# Nanobody mutations at the surface of a flavin reductase family protein

The surface covered by this nanobody was a patch of β-strands and short loops on a flavin reductase family protein from Actinomycetes, with nonpolar side chains lying near charged ones. Every structure and every effect on binding described here came from computational prediction, not from measurement.

Target sequence: MTTLESSLHPIDPHRMRAVMAKVPTSVAVVAGDPDGRAALVIGSFVSVSLEPSLVGFFVDRSSTSWPKLRTADLLGISVLSSRQHSMCDKIGRKHEDRFDEAHWTKGPLGSPVLPGAVAHIECRIEQVSPAGDHELVLVRVIGLSEGETTDPLVFHDRGYAGLTAR

Starting nanobody: QVQLQESGGGLVQAGGSLRLSCAASGTTSSDYVSGWYRQAPGKQREWVAGISFDGITNYADFVKGRFTISRDNAKNTVFLQMNSLKPEDTAVYYCNRIEVTEFGGEAPWGKGTQVTVSS

A model of the two together, with the target as the first chain:
Amino acid sequence: MTTLESSLHPIDPHRMRAVMAKVPTSVAVVAGDPDGRAALVIGSFVSVSLEPSLVGFFVDRSSTSWPKLRTADLLGISVLSSRQHSMCDKIGRKHEDRFDEAHWTKGPLGSPVLPGAVAHIECRIEQVSPAGDHELVLVRVIGLSEGETTDPLVFHDRGYAGLTAR
Amino acid sequence: QVQLQESGGGLVQAGGSLRLSCAASGTTSSDYVSGWYRQAPGKQREWVAGISFDGITNYADFVKGRFTISRDNAKNTVFLQMNSLKPEDTAVYYCNRIEVTEFGGEAPWGKGTQVTVSS
Repeated sequence: MTTLESSLHPIDPHRMRAVMAKVPTSVAVVAGDPDGRAALVIGSFVSVSLEPSLVGFFVDRSSTSWPKLRTADLLGISVLSSRQHSMCDKIGRKHEDRFDEAHWTKGPLGSPVLPGAVAHIECRIEQVSPAGDHELVLVRVIGLSEGETTDPLVFHDRGYAGLTAR
Repeated sequence: QVQLQESGGGLVQAGGSLRLSCAASGTTSSDYVSGWYRQAPGKQREWVAGISFDGITNYADFVKGRFTISRDNAKNTVFLQMNSLKPEDTAVYYCNRIEVTEFGGEAPWGKGTQVTVSS
């Protein structure tokens, strides 16, 4: 018996990635100290709700960092500045010195954050839901600050970019 | 414009207690996040305790059960009650404050307050 799904022609994942690369995204790092440091680079970071204060992001189910990070009671999110592309690469490529204390500080609630970011968010996991080959992670914001740097890191066309004056 | 003044440090014997104060001026907002940090000579500043705008507290493992962070919004002050002090707690203690409603949030670091624990 044929279902509707079995008659559909799936979109090529390569084409999906190529088209979606045209959508500019912010770049953020999610970090925690559940049993030692864990961190994850995200590009699908969104504001979700003002009351309650919720932020959302998506994590690939194949992530090797997320299972450990998920167990942390407190997460720090660093919304990266244009000056932080090197640290972004270090974390994303799992460079062995990515957790060197010289790269990190702690927010006032004790979450690990990256100095020089445009914003810091301290939060707890509110809900984790299936989303195809990803999970949607909703987090409850419990600490929030703007950083000193205002120029965000942008990911677009498979590369890092900054904002340009018009 | 927000300025912070730490106070309450001093010399104390191991096992003793001190209460630190972090008084803020230049603001009347009660909608802030605050933390205590410490720095020993030759070491990096390290986080000690924090309190959120809705009253959630958190502590570094090395002070858990010994220190209590609290705040008094009428006095515009955050406190750190330090009990069962150890020589390892010797440091200059600093507070920070990030107001939810203002750009850039963080007050400049103050001079801190010295805590010295003798054995």

Residues are numbered sequentially along each chain, not by an antibody scheme. All mutations were in the nanobody, and each variant was made from and compared with the best design so far, called the reference.

## 1. Phe53→Tyr/Asn58→Arg

The predicted effect of Phe53→Tyr/Asn58→Arg, both in CDR2, was strongly positive. The starting nanobody had no reliable placement on the target. In the variant, Tyr53 rested against target Ile142 and Arg58 formed a salt bridge with target Asp73. A nonpolar contact and a charge pair could both help fix an orientation, but this variant could not separate their contributions. It became the reference.

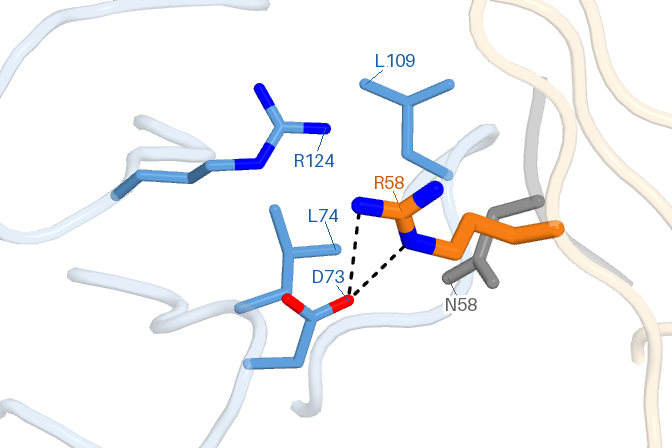
Asn58→Arg, with the old side chain in gray, the new one in orange, and target Asp73, Leu74, Leu109 and Arg124 in blue. In every panel, a dashed line is a polar contact in that particular model; a bond that most other predictions lack is treated as absent in the text.

## 2. Gly35→Asn/Glu106→Trp

Gly35→Asn/Glu106→Trp brought a large predicted loss. Gly35 in CDR1 had grazed target Pro108, and Glu106 in CDR3 had grazed target Glu146. After both were enlarged, the nanobody could no longer be placed reliably. Crowding was plausible at either site, and neither mutation was kept.

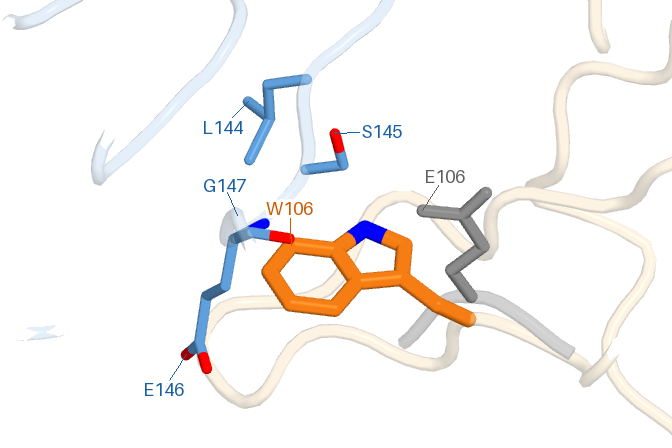
Glu106→Trp overlaid on the reference pose, with target Leu144, Ser145, Glu146 and Gly147.

## 3. Ile98→Val

Ile98→Val was computed to be about neutral. Ile98 in CDR3 had lain against target Pro108 and Ser145, whereas valine, one carbon shorter, reached only the serine. That share of the Pro108 contact was apparently dispensable, though isoleucine stayed in the reference.

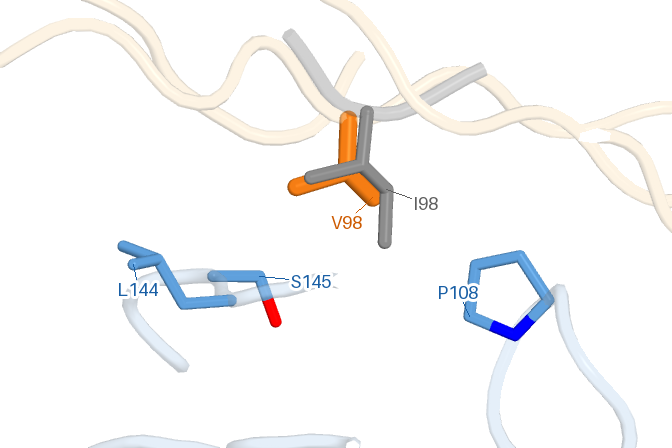
Ile98→Val with target Pro108, Leu144 and Ser145.

## 4. Ile56→Leu

The calculation favored Ile56→Leu. This CDR2 residue traded a faint contact with target Arg124 for an equally faint one with target Leu74, while Tyr53 lost its contact with target Ile142. A nonpolar neighbor may have suited leucine, but the contacts did not clearly explain the gain. Leu56 was carried forward.

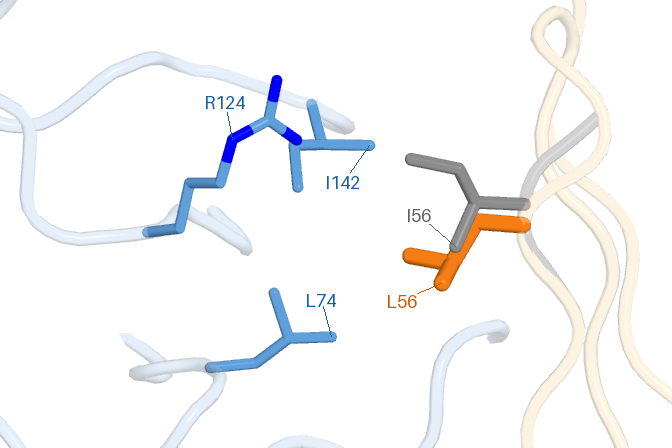
Ile56→Leu with target Leu74, Arg124 and Ile142.

## 5. Phe103→Glu

Phe103→Glu left predicted binding essentially unchanged. Neither side chain at this CDR3 position made lasting contact with the target, which probably explained why an acid could replace an aromatic ring with so little effect. The reference kept Phe103.

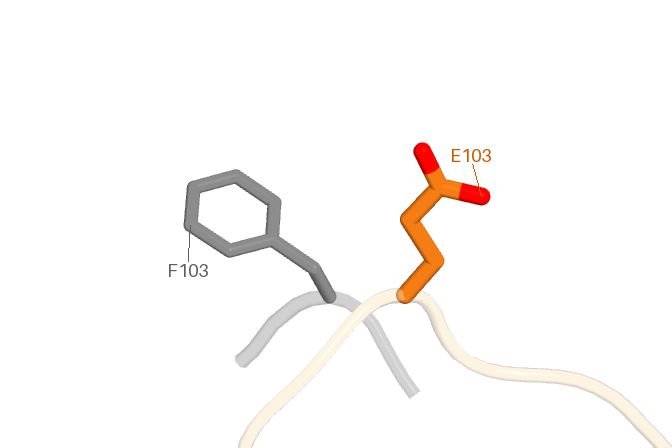
Phe103→Glu, with the old binder overlaid on the new pose and no target residue close enough to draw.

## 6. Gly35→Tyr/Ser52→Thr

Gly35→Tyr/Ser52→Thr was computed to be highly unfavorable. Gly35 had been just within reach of target Pro108, and Ser52 in CDR2 had sat against target Leu109. The variant had no dependable binding mode. Both mutations added volume facing the same target loop, so either could have obstructed it, and both were dropped.

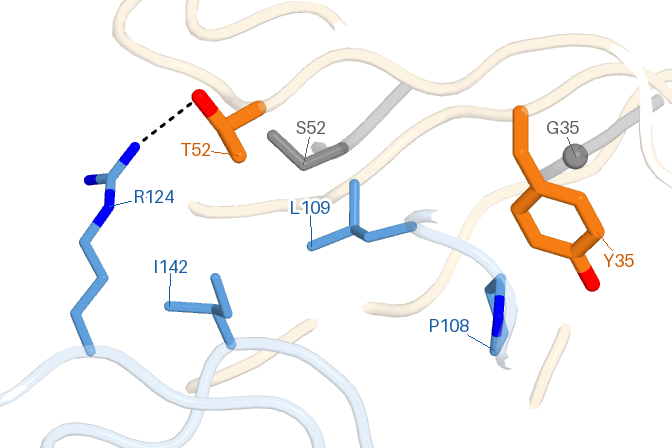
Ser52→Thr and Gly35→Tyr with target Pro108, Leu109, Arg124 and Ile142.

## 7. Asn96→Trp

With Asn96→Trp, the predicted effect was strongly negative. Asn96, at the base of CDR3, had lightly touched target Pro108, and with tryptophan there the complex became uncertain. The indole ring was probably too large for the space around the proline. Asparagine was retained.

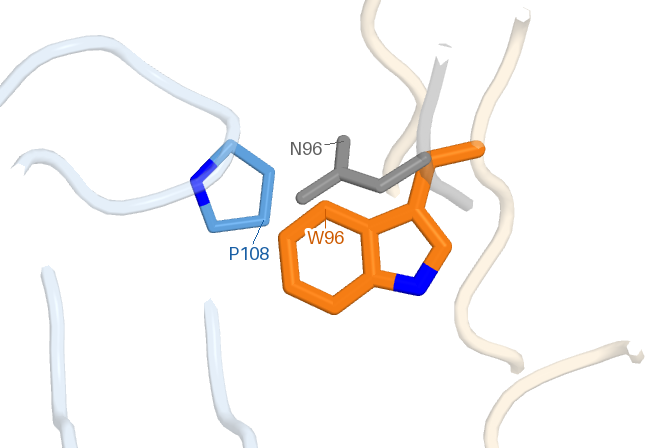
Asn96→Trp with target Pro108.

## 8. Arg58→Asn

The reversion Arg58→Asn was disfavored by the calculation. Arginine had paired with target Asp73 and leaned on target Leu74, while asparagine instead hydrogen-bonded to the backbone of target Leu109. Nanobody Tyr37 and Leu56 also gained contacts with target Pro108 and Arg124, respectively, but these did not compensate.

This isolated one mutation from the first variant and supported keeping Arg58, probably because its long chain could both cover the leucine and deliver a positive charge to the aspartate.

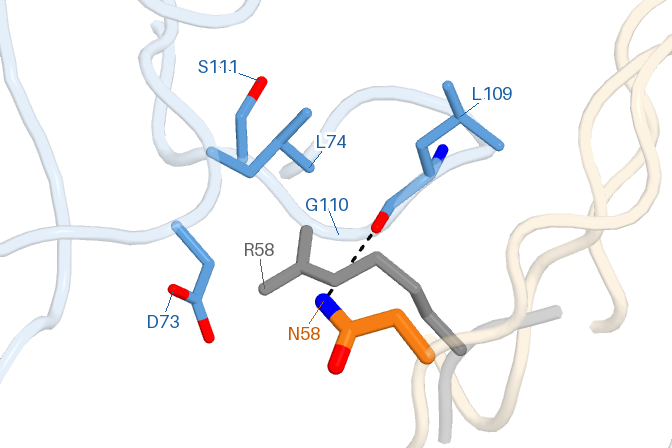
Arg58→Asn with target Asp73, Leu74, Leu109, Gly110 and Ser111.

## 9. Gly50→Leu

A large predicted loss followed Gly50→Leu. Gly50 in CDR2 had skimmed target Pro108 and Leu109, and the leucine variant had no trustworthy placement. Although leucine matched those neighbors chemically, the absence of a side chain may have been what let them approach. Glycine stayed.

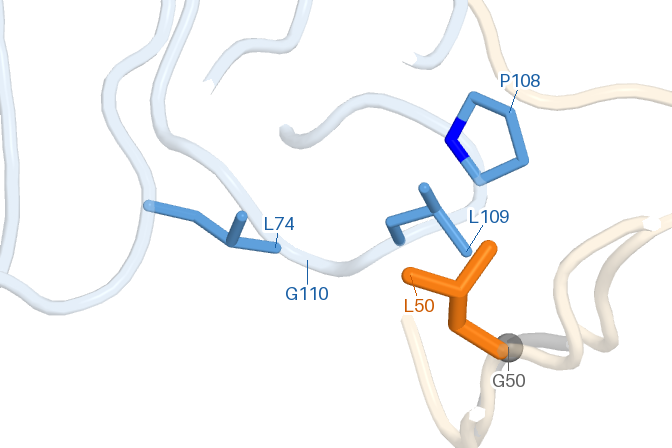
Gly50→Leu overlaid on the reference pose, with target Leu74, Pro108, Leu109 and Gly110.

## 10. Ile51→Arg

Ile51→Arg was computed to be unfavorable. Of this CDR2 residue's marginal contacts with target Pro108 and Leu109, only the latter survived, while Tyr53 regained target Ile142. These small shifts explained little. This isoleucine usually points into a nanobody's core, so a charged replacement may have disturbed the support for CDR2. The mutation was discarded.

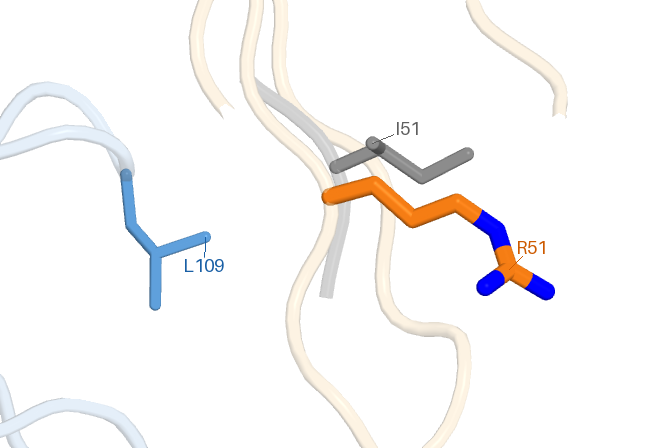
Ile51→Arg with target Leu109.

## 11. Gly35→Trp

The calculation strongly disfavored Gly35→Trp. Tryptophan pressed against target Pro108, which glycine had only brushed, and Tyr53 regained target Ile142. However, nanobody Val33 and Ile98 both lost Pro108, and framework Tyr37 lost its hydrogen bond to the backbone of target Gly107.

The ring seemed to hold the target loop away from its other partners. Crowding would also fit the earlier Asn35 and Tyr35 variants, although each carried a second mutation. Gly35 remained.

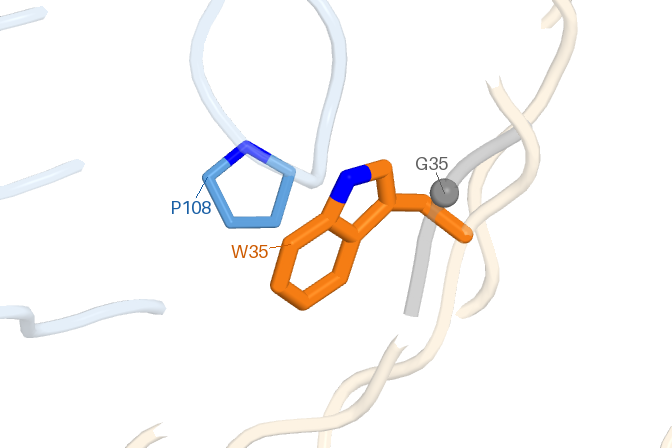
Gly35→Trp with target Pro108.

## 12. Val33→Phe

For Val33→Phe, the predicted effect was sharply negative. Val33 in CDR1 had nestled among target Pro108, Leu109 and Gly143, and phenylalanine left the complex without a well-defined arrangement. Both side chains are hydrophobic, so size or shape was the likely problem. Valine was kept.

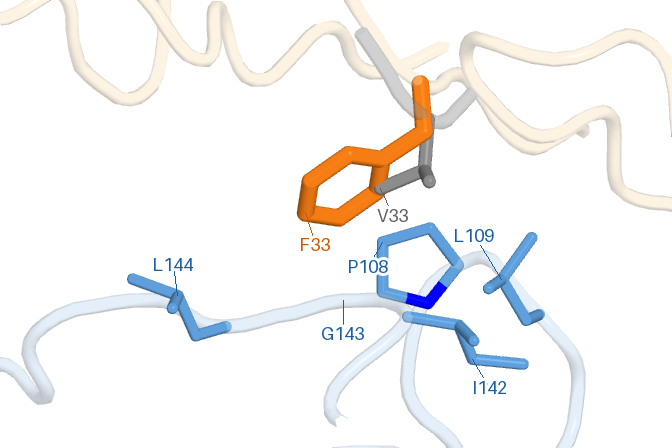
Val33→Phe with target Pro108, Leu109, Ile142, Gly143 and Leu144.

## 13. Gly35→Leu/Gly50→Glu

Gly35→Leu/Gly50→Glu produced a large predicted loss. Both glycines had lightly touched target Pro108, with Gly50 also near target Leu109, and the variant could not be positioned with any certainty. The pair probably filled space the loop needed, and glutamate also brought a charge toward nonpolar residues. Their separate effects were unresolved, and neither was adopted.

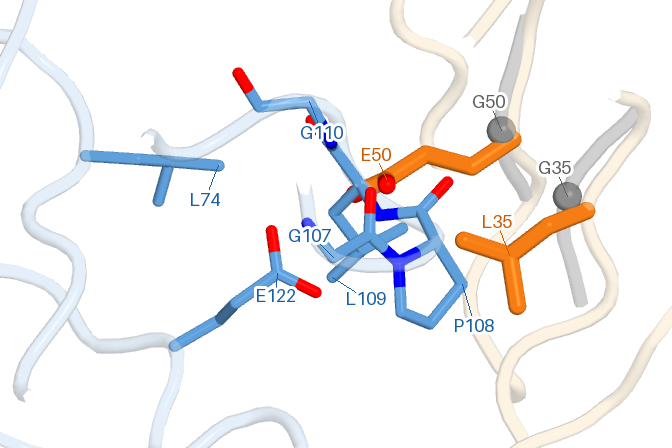
Gly50→Glu and Gly35→Leu overlaid on the reference pose, with target Leu74, Gly107, Pro108, Leu109, Gly110 and Glu122.

## 14. Val100→Leu

Val100→Leu gave a predicted gain. Both side chains at this CDR3 position made only glancing contact with target Ile142 and Leu144, but Tyr53 settled back against Ile142. The longer leucine may have fitted this nonpolar edge better, although its own contacts showed no clear change. This variant became the reference.

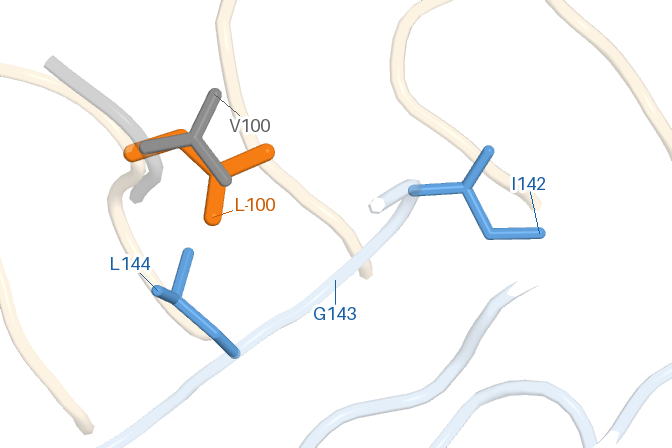
Val100→Leu with target Ile142, Gly143 and Leu144.

## 15. Ser52→Arg

Ser52→Arg was strongly disfavored by the calculation. Arginine kept serine's contact with target Leu109 and extended to target Ile142, which Tyr53 lost. Nanobody Arg58 also ended up close to the like charge of target Arg124. The long side chain apparently displaced its neighbor and set up repulsion, so Ser52 was retained.

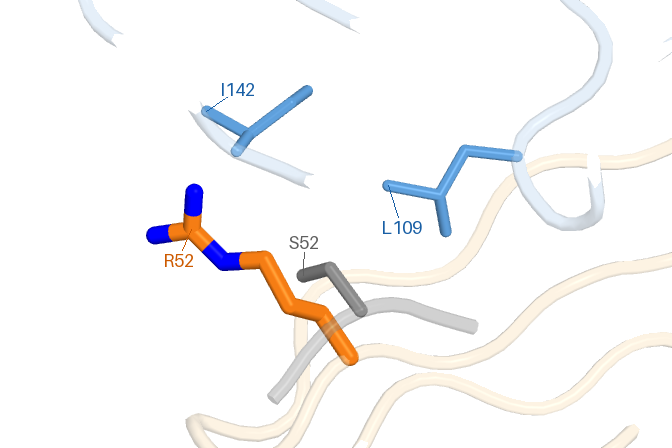
Ser52→Arg with target Leu109 and Ile142.

## 16. Gly50→Pro

Gly50→Pro was computed to be very unfavorable. Glycine's light contacts with target Pro108 and Leu109 gave way to an uncertain complex, as they had with leucine. Added bulk could explain both results, and proline may also have distorted the nanobody's strand. The reference was unchanged.

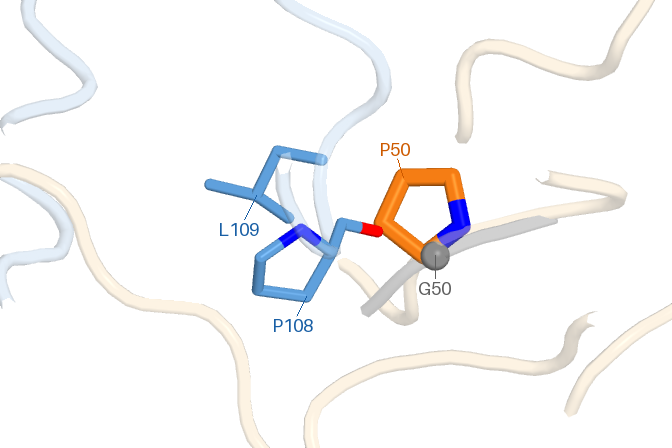
Gly50→Pro overlaid on the reference pose, with target Pro108 and Leu109.

## 17. Leu100→Ile

The predicted effect of Leu100→Ile was negative. Isoleucine still brushed target Leu144 but no longer reached target Ile142. Both isoleucine and the earlier valine branch next to the backbone, so leucine's more distant branch may have suited this site better. Leu100 was kept.

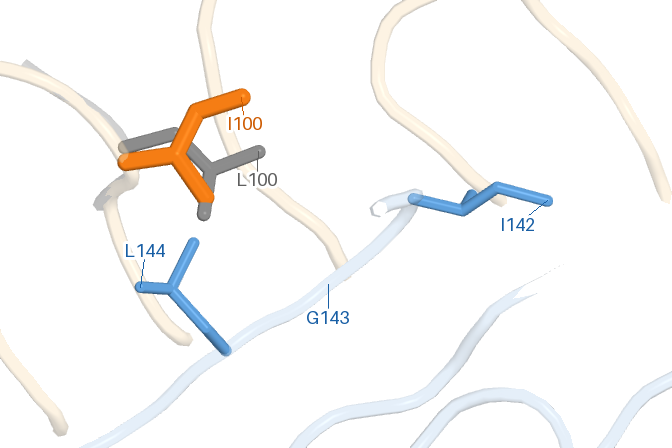
Leu100→Ile with target Ile142, Gly143 and Leu144.

## What the predictions favored on this target

The best design was variant 14, carrying Phe53→Tyr/Ile56→Leu/Asn58→Arg/Val100→Leu. It showed a large predicted gain over the start, and its interface was modelled with confidence.

Final nanobody: QVQLQESGGGLVQAGGSLRLSCAASGTTSSDYVSGWYRQAPGKQREWVAGISYDGLTRYADFVKGRFTISRDNAKNTVFLQMNSLKPEDTAVYYCNRIELTEFGGEAPWGKGTQVTVSS

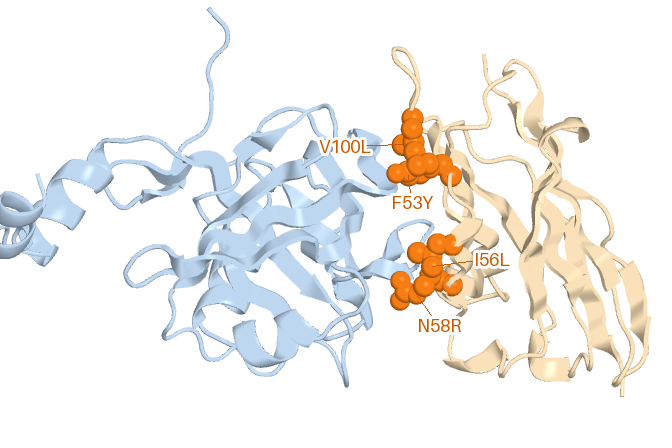
The whole final complex, with the target in pale blue, the nanobody in pale orange, and side chains that differ from the start as orange spheres.

The modelled interface centered on the target segment from Lys106 to Gly110. Nanobody Val33 lay against Pro108 and Leu109, Ser52 against Leu109, and Ile98 against Pro108 and target Ser145. Framework Tyr37 hydrogen-bonded to the backbone of target Lys106 and Gly107, while framework Trp47 covered much of the segment and hydrogen-bonded to the Pro108 backbone. Neither framework residue was varied.

Facing this segment, the predictions favored leaving room, with glycine at nanobody positions 35 and 50, compact Val33 and Ser52, Asn96 over tryptophan, and either isoleucine or valine at 98. Around it, they favored Arg58, which paired with target Asp73, rested on Leu74 and hydrogen-bonded to the Leu109 backbone. Leucine was preferred at 56 and 100, near nonpolar target residues. Tyr53 supplied a contact with target Ile142, though its own contribution was never isolated.

The changes to avoid, according to the predictions, were extra bulk facing target Pro108 and Leu109, and arginine at nanobody position 51 or 52. Even hydrophobic side chains were disfavored beside that nonpolar loop when they were larger than the residues they replaced.